Mutational analysis of an antibody Fv against a Microbulbifer response regulator

A surface made largely of small and aliphatic side chains offers an antibody few charged partners, so recognition must rely heavily on shape and on exposed backbone groups. This is the problem posed by the site considered here, on a response regulator transcription factor from Microbulbifer, where helical surfaces adjoin a hydrophobic C-terminal tail. All structures and binding effects are computed rather than measured, and may be mistaken.

Target sequence: MQTLMAAPAANVPAQRERCAEGVMAAPHTGPEPLHFSVRELEILARIAAGATSVEIAGQLHISVHTVKNHRKNILRKSGCRNAGQLITRCTVLGLV

Starting Fv: VH: EVQLQQSGPVLVKPGASVKISCKASGYTFTIYAMHWVRQSNGKSLEWIGRIFTVISLASYKHNFKDKASLTVDKSSSTAYMELHSLTSEDSAVYYCARGDLRYWGQGTTLTVSS VL: QAVVTQESALTTSPGETVTLTCRSSTGAIISSDVVNWVQEKPDHLFTGLIAGITIRFPGVPARFSGSLIGDKAALTITGAQTEDEAIYFCALRSNNQWVFGGGTKLTVL

The predicted pose of the binder on its target:
């Protein structure tokens, strides 16, 4: 299933629309297939539980830099611009 | 075919504890959160809590923090809810539901009677 | 905590269009909110219909649609059928918890 990240996202609205497109209603699209690794799901769950990057780093015994890189990858894979949009989409998908 | 199979009905006395199981099949268990909901006579559905199956991290509605304990066994794709210090007010039908609320267990009737 | 309000009961006939509504006590439901619709049939058979206000789950008949109408979420059944007789719950995501409405009992006569 392709993510809904079509042609070069010329601006923020296009990125927002692709993230909002329902994975559940139709296959999602984008530059990479939408799926998360076990580590990414671990970080996503803690974000949804309200943990900050510092708290996640402590909980997983990794650096804050590593957590921030995972967060960037999660946002890129999902086509979401920020954590709020990400959590909304993940709620709709049933991940959180 | 996705299925959430719950353990059977339970009749217990006040003060007891009970553990309800929810075995998932037909999908990758660790991708989705598992939610727990109850339905009491004359009342709407009440959300109890959810567990992030990938990391076994539970969150609860405030009034259930001391009543319910959520766990998972990833190797058997099974979620559990333990209910503590039961009273007659806890008599209800209890459901597991996948995080998107698409699939639900068949319900477990809990009767707490003296 | 938000209180979610639904019609307690509605009656329709086969072939008619009926709309069920879902209102939040904390304010208008808007497009960034998450509202799901769930159907309960006899003997505690629960099935999801709609996720995220508008997204129909695979396998759900096309006669079911979700929308915003004014400040409420809505479930519309276009061309109701006798097997649609059920209780319909909306679930609003509020503070990362699900809050259910009281359910609407739909009778199809």
């Amino acid at each position: 299933m392709q993510t809904l990240m079509a042609a070069p996202a010329a601006n923020v609205p296009a990125q927002r629309e692709r993230c909002a497109e329902g994975v559940m209603a139709a296959p999602h699209t984008g530059p990479e297939p939408l799926h998360f690794s076990v580590r990414e799901l671990e970080i996503l769950a803690r974000i949804a539980a309200g943990a900050t990057s510092v708290e996640i780093a402590g909980q997983l015994h990794i650096s804050v830099h590593t957590v921030k890189n995972h967060r960037k990858n999660i946002l890129r894979k999902s086509g979401c611009r920020n954590a709020g949009q990400l959590i909304t989409r993940c709620t709709v998908l049933g991940l959180v | 075919e996705v299925q959430l199979q719950q353990s059977g009905p339970v009749l217990v006395k006040p003060g007891a504890s009970v553990k309800i199981s929810c075995k998932a099949s037909g999908y990758t268990f660790t991708i989705y959160a598992m939610h727990w909901v109850r339905q009491s006579n004359g009342k709407s559905l009440e959300w109890i809590g959810r567990i992030f199956t990938v990391i076994s991290l539970a969150s609860y509605k405030h009034n259930f923090k001391d009543k319910a304990s959520l766990t998972v066994d990833k190797s058997s794709s099974t979620a559990y809810m333990e209910l503590h210090s039961l009273t007659s007010e806890d008599s209800a039908v209890y459901y597991c539901a996948r995080g998107d609320l698409r699939y639900w267990g068949q319900g477990t009737t809990l009767t707490v009677s003296s | 905590q938000a209180v979610v309000t639904q019609e307690s009961a509605l009656t329709t006939s086969p072939g008619e269009t009926v709309t069920l509504t879902c209102r939040s006590s904390t304010g208008a439901i808007i497009s960034s909110d998450v509202v799901n619709w769930v159907q309960e049939k006899p003997d505690h058979l629960f099935t999801g219909l709609i996720a995220g206000i508008t997204i129909r789950f695979p396998g759900v008949p096309a006669r079911f649609s979700g929308s915003l109408i004014g400040d409420k979420a809505a479930l519309t059944i276009t061309g109701a059928q006798t097997e649609d007789e059920a209780i319909y719950f909306c679930a609003l995501r509020s503070n990362n918890q699900w809050v259910f409405g009281g359910g609407t009992k739909l009778t199809v006569l």

Numbering is sequential along each chain. Binder residues are prefixed VH or VL, and unprefixed residues belong to the target. Each mutant is built on and compared with the reference, the best design so far, which is initially the starting Fv.

1. VH I31->R replaces a CDR-H1 isoleucine that rests against L95. Predicted binding is on par with that of the reference. The arginine hydrogen-bonds to the backbone of F36, perhaps trading a hydrophobic contact for a polar one of similar value. The mutation is not retained.

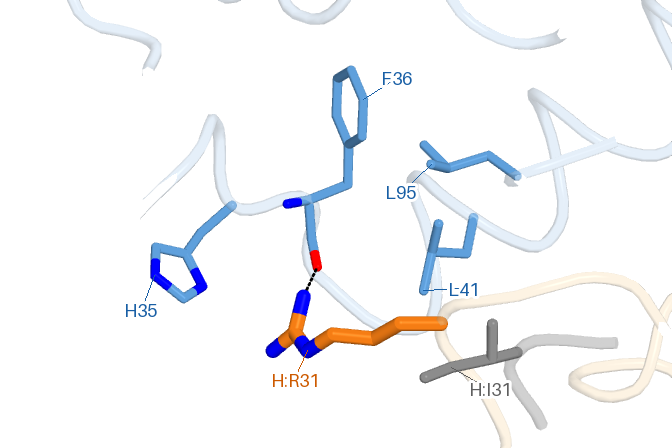
VH I31->R near target H35, F36, L41 and L95, with the old side chain gray, the new one orange and target residues blue. Each close-up shows one of several predicted models, with close polar atoms joined by dashes; the description keeps to bonds found in a majority of the models.

2. VL I55->V shortens a CDR-L2 residue that grazes M24 and V92. The computed effect on binding is essentially null, and the reference stands. In a shifted pose the valine meets A25 and P27, suggesting that either branched side chain serves here.

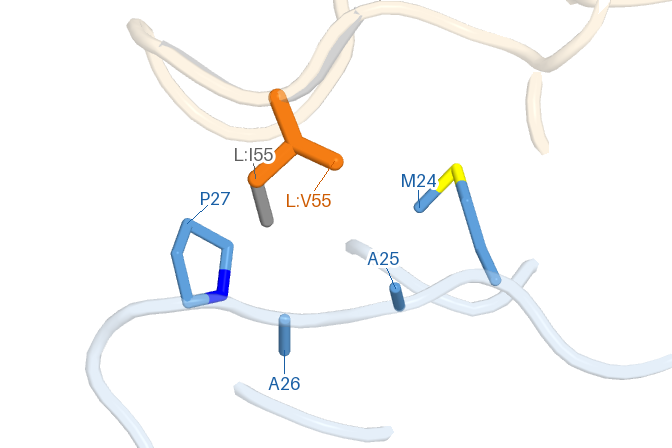
VL I55->V with target M24, A25, A26 and P27.

3. VH I31->R, VH Y32->F and VL W98->F alter residues that contact L95, G94 and T91, respectively. Predicted affinity increases, and this mutant becomes the reference. VH R31 bonds to the F36 backbone and lies against L41, while VH F32 covers both G94 and L95. VL F98 makes no persistent contact, and VH H35 loses its bond to the V96 backbone. A ring without a hydroxyl may suit the apolar tail, but the gain cannot be assigned to one mutation.

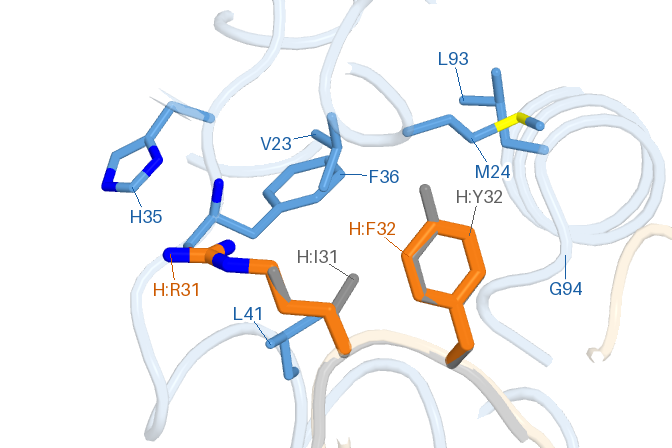
VH I31->R and VH Y32->F with target residues including F36, L41, L93 and G94.

4. VH L57->Y enlarges a CDR-H2 residue in marginal contact with A49. Binding is predicted to be far worse than that of the reference. The tyrosine settles on A45 and R46, while VH I55 loses both and VH V54 loses E42. The ring appears to displace neighbours that already fit the helix.

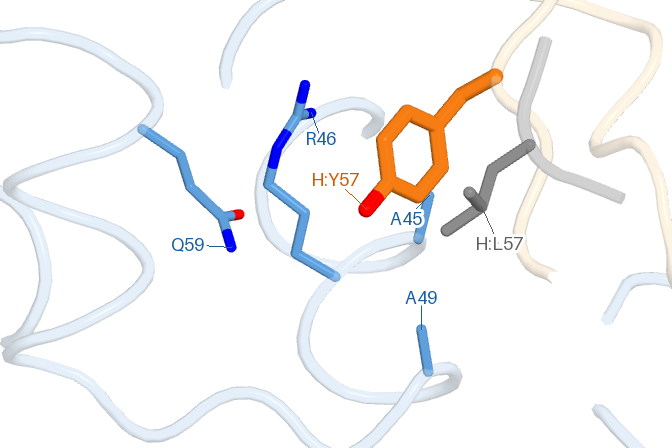
VH L57->Y with target A45, R46, A49 and Q59.

5. VH F52->I, VH T53->P and VH V54->I remodel CDR-H2. The phenylalanine spans A45, A48, A49 and V96, the threonine has no stable contact, and the valine meets L41 and E42. The modelled effect on binding is unfavorable. VH I54 adds V38, but VH I52 keeps only A45 and V96, and VL N96 loses its bond to A48. Poorer coverage of the alanines is a plausible cause, although the proline may also distort the loop.

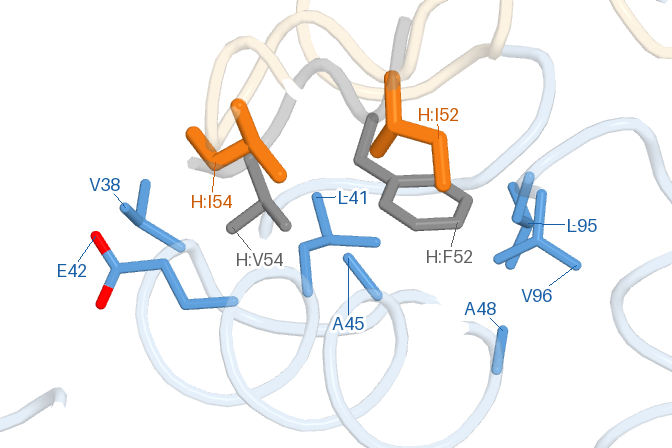
VH F52->I and VH V54->I with target V38, L41, E42, A45, A48, L95 and V96.

6. VL N96->H replaces a CDR-L3 asparagine that hydrogen-bonds to the A48 backbone. Predicted affinity falls sharply. The histidine finds no lasting partner and the pose moves. The lost bond may contribute, as may difficulty accommodating a ring in place of the compact amide.

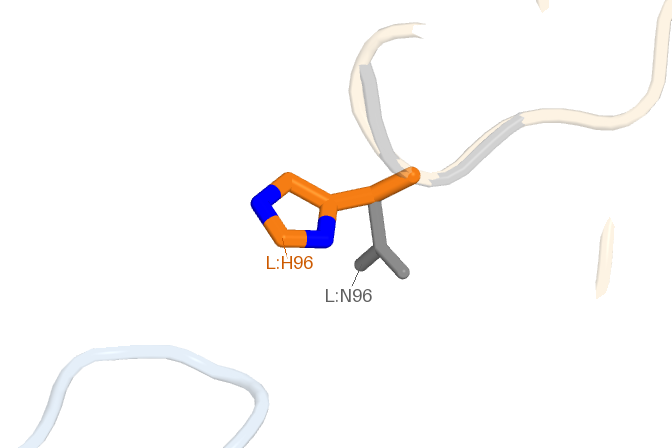
VL N96->H, with no target residue close enough to be drawn.

7. VH T30->I, VH G99->L and VL R56->L make three positions more hydrophobic. The threonine brushes L41, the CDR-H3 glycine brushes T91 and G94, and the arginine has no regular contact. Predicted binding is much worse than that of the reference. VH I30 reaches V38, VH L99 meets G94 and V96, and VL L56 remains unengaged. These contacts do not explain the loss, though replacing glycine could crowd the tail.

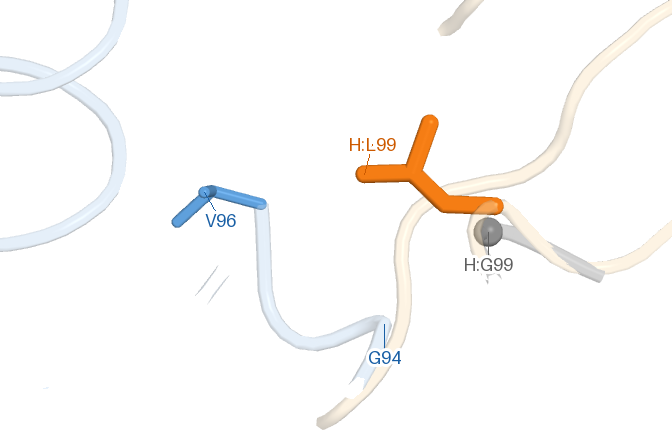
VH G99->L with target G94 and V96.

8. VH F32->H, VL V34->K and VL P58->M change the ring over G94 and L95, a CDR-L1 valine against T91 and V92, and a proline without stable contacts. The expected effect on binding is unfavorable. VH H32 only skims the tail, VL K34 adds T88, VL M58 grazes M24 and P27, and the VL N96 bond to A48 disappears. Polar groups may be poorly compensated on these largely apolar patches.

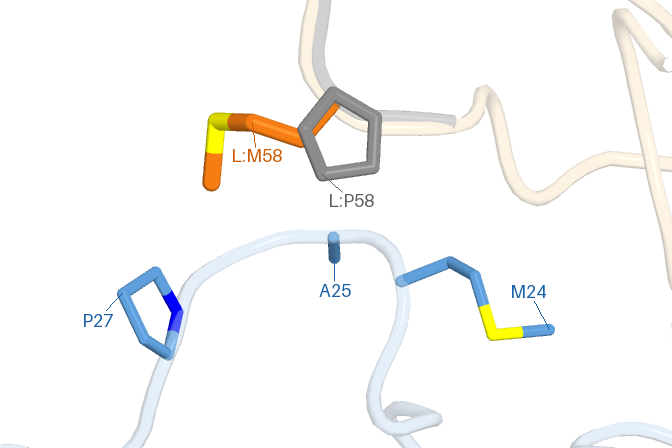
VL P58->M with target M24, A25 and P27.

9. VL V34->L, VL G52->I and VL I55->G redistribute bulk around V92, which the valine contacts along with T91 and the other two touch lightly. Computed affinity decreases greatly. VL L34 adds T88, VL I52 meets V23 and V92, and VL G55 disengages. VL R93 loses T91 and its bond to V96, and VL N96 loses A48, suggesting that the added bulk pushes CDR-L3 away.

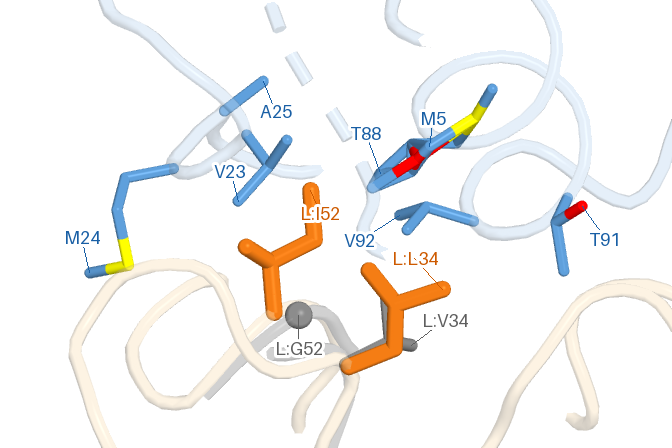
VL V34->L and VL G52->I with target residues including V23, T88, T91 and V92.

10. VH F32->Y restores the original tyrosine at the ring covering G94 and L95, while VL A51->V and VL G52->N enlarge a framework residue and its neighbour, both just within reach of V92. Modelled binding is far worse than that of the reference. VH Y32 loses L95, and both new VL side chains press against V92. Either the weaker tail contact or crowding could be responsible.

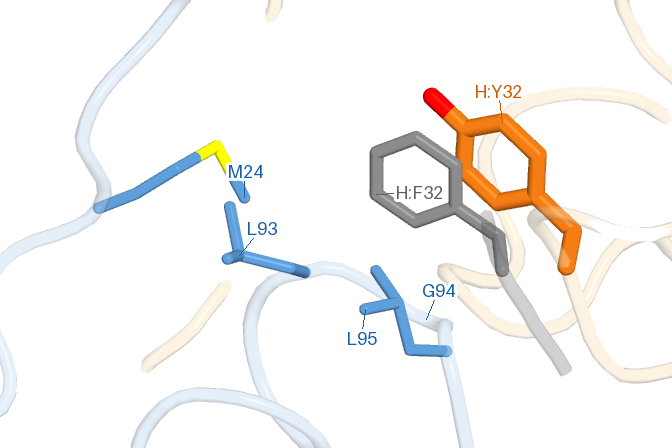
VH F32->Y with target M24, L93, G94 and L95.

11. VL G52->V, VL R56->N and VL P58->D alter CDR-L2 residues of which only the glycine approaches the target, at V92. The predicted effect is strongly unfavorable. VL V52 lies against V92, while the other two remain unengaged. Every mutant so far with a side chain at VL 52 fares badly, hinting at limited room, although none isolates that change.

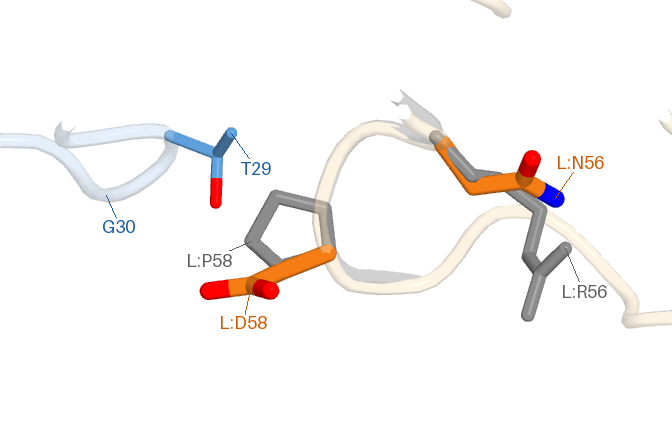
VL P58->D and VL R56->N with target T29 and G30.

12. VH F52->T, VL I55->W and VL F57->Y replace the ring spanning the alanines and V96, an isoleucine grazing V92, and a phenylalanine with no persistent contact. Expected affinity decreases. VH T52 only brushes A45, L95 and V96, VL W55 scarcely reaches V92 and L93, and VL Y57 gains nothing. The VL N96 bond is also lost. Threonine is probably too small to substitute for the ring.

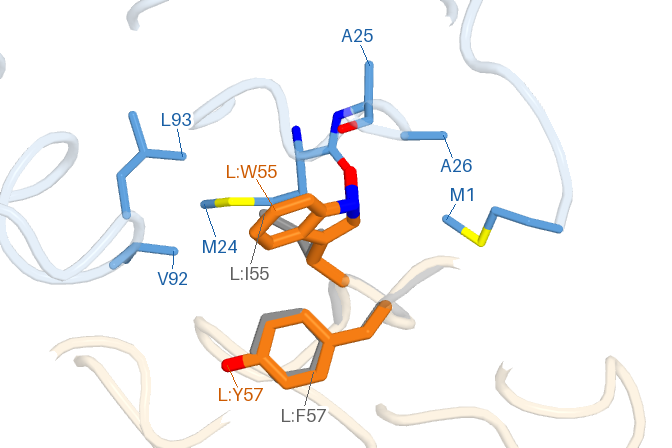
VL I55->W and VL F57->Y with target residues including M24, A25, V92 and L93.

13. VH F52->P alone removes the ring from A45, A48, A49 and V96. Predicted binding is worse than that of the reference. Proline retains only A45, and VL R93 loses its bond to V96. New contacts by VH L57 and VL F98 apparently fail to compensate, supporting a need for a broad side chain here.

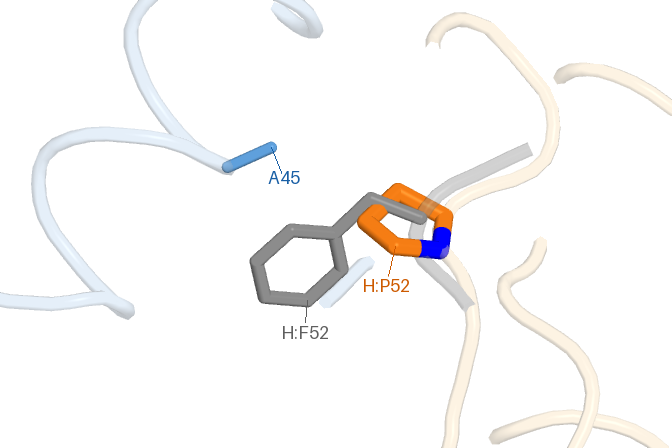
VH F52->P with target A45.

14. VH F52->Y adds a hydroxyl to that same ring over the alanines and V96. The computed effect is about null, and the reference is unchanged. Tyrosine preserves all the contacts, suggesting that the flat aromatic face is what matters.

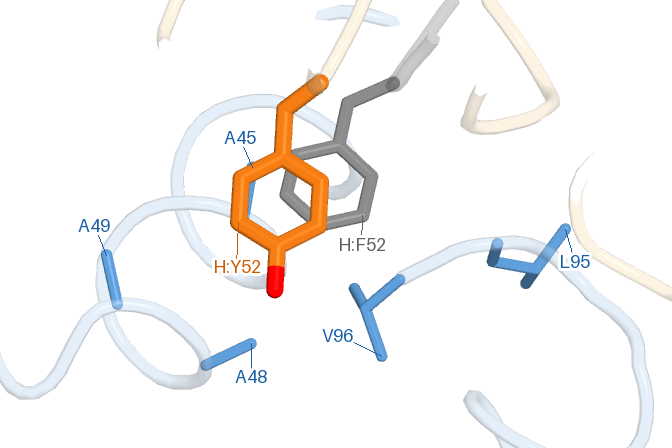
VH F52->Y with target A45, A48, A49, L95 and V96.

15. VH F52->Y is combined with VH R102->A, at a position lacking stable contacts, and VL R93->W, which replaces an arginine that touches T91 and bonds to the V96 backbone. Predicted affinity roughly matches the reference, which is kept. VL W93 holds T91 without the bond, VH Y52 loses A49, VL V34 loses T91, and VL N96 releases A48. These backbone bonds thus seem dispensable in this combination.

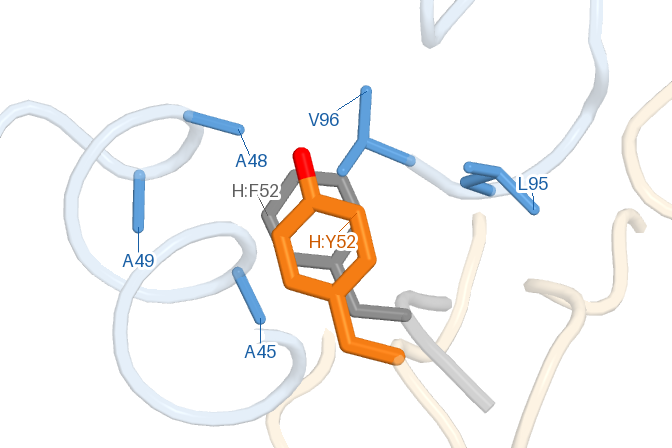
VH F52->Y with target A45, A48, A49, L95 and V96.

16. VH A33->T, VH G99->L and VL S32->I enlarge three small residues. The alanine touches V96 and shares a backbone hydrogen bond with G94, the glycine brushes T91 and G94, and the serine brushes T88. Modelled binding is far worse than that of the reference. VH T33 adds a bond to the L95 backbone, VH L99 meets L93, and the VL I32 backbone bonds to T88. However, VL V34 loses V92 and VL R93 loses V96, so the bulk may force a poorer overall fit.

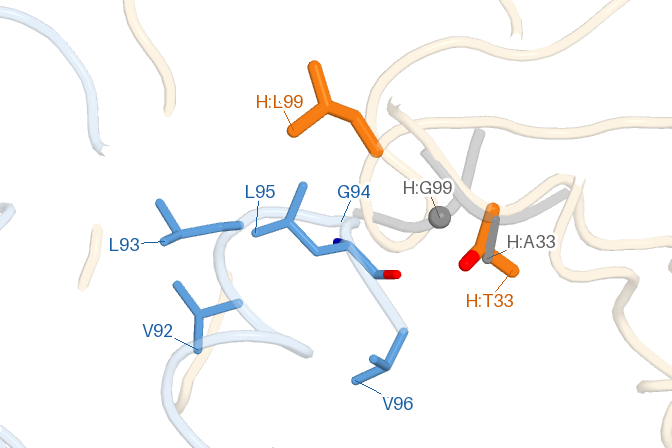
VH A33->T and VH G99->L with target V92, L93, G94, L95 and V96.

17. VH F52->M, VH I55->Y and VL R93->S replace the ring over the alanines, an isoleucine against E42, A45 and R46, and the arginine at T91 and V96. The predicted effect is unfavorable. VH M52 keeps only A45 and V96, VH Y55 moves to V38, L41 and E42, and VL S93 hardly reaches T91. A new bond from VH Y55 to the V38 backbone apparently cannot offset the thinner packing.

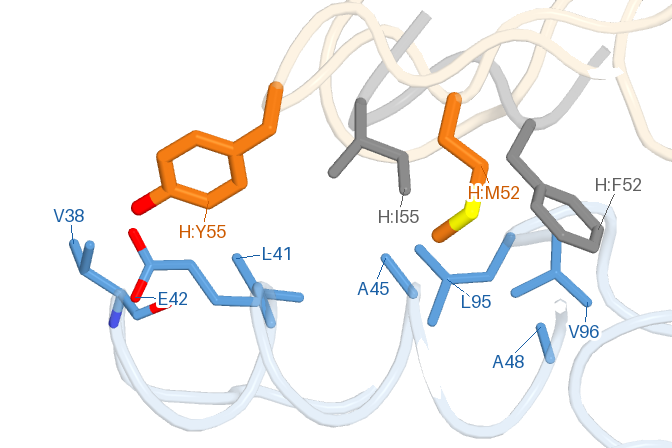
VH F52->M and VH I55->Y with target V38, L41, E42, A45, A48, L95 and V96.

18. VL R93->W alone replaces the arginine that contacts T91 and the V96 backbone. Predicted affinity increases, and this mutant becomes the reference. Tryptophan keeps T91, although the bonds to V96 and A48 and the VL V34 contact with T91 are lost. The contacts do not explain the gain, but a rigid indole may cost less to bury than a charged, flexible arginine. The companion mutations in mutant 15 seem to have masked this benefit.

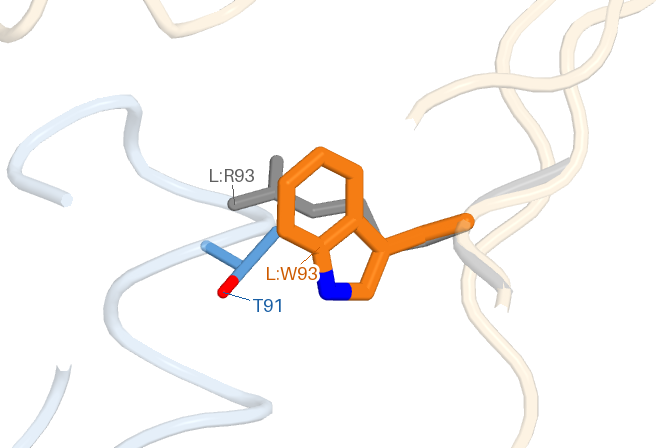
VL R93->W with target T91.

Mutant 18 is the best design overall, carrying VH I31->R, VH Y32->F, VL R93->W and VL W98->F. Its interface is modelled with confidence, and it is predicted to bind far better than the starting Fv.

Final Fv: VH: EVQLQQSGPVLVKPGASVKISCKASGYTFTRFAMHWVRQSNGKSLEWIGRIFTVISLASYKHNFKDKASLTVDKSSSTAYMELHSLTSEDSAVYYCARGDLRYWGQGTTLTVSS VL: QAVVTQESALTTSPGETVTLTCRSSTGAIISSDVVNWVQEKPDHLFTGLIAGITIRFPGVPARFSGSLIGDKAALTITGAQTEDEAIYFCALWSNNQFVFGGGTKLTVL

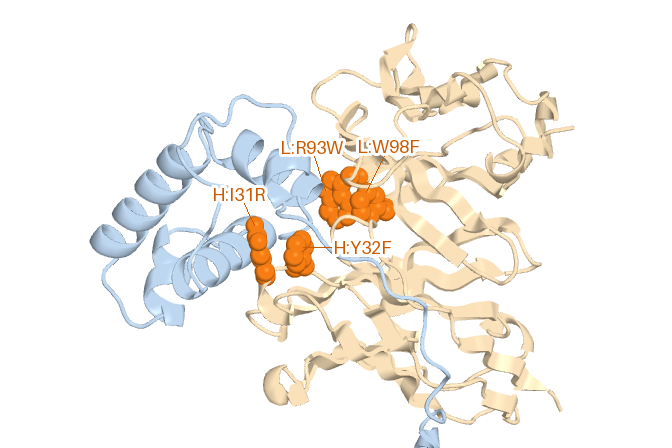
The final complex, with the target pale blue, the binder pale orange and side chains differing from the start as orange spheres.

The predictions favor close, mostly apolar coverage of the target's tail and neighbouring helices. In the final model, VH F32 covers G94 and L95, the small VH A33 bonds backbone to backbone with G94, and VH R31 contacts L41, L95 and the L34 backbone. VH 52 is best served by phenylalanine or tyrosine across A45, A48 and V96, with branched aliphatic residues at VH 54 and VH 55 along L41, E42, A45 and R46. Tryptophan at VL 93 suits T91, while VL V34 meets V92 and VL I55 meets V23, M24 and A25.

The predictions disfavor tyrosine at VH 57, histidine at VL 96 and loss of the aromatic ring at VH 52. They also argue for keeping glycine at VH 99 and VL 52, although that evidence comes only from combined mutations. Additional contacts or hydrogen bonds are no reliable guide to predicted affinity when they disturb the existing fit.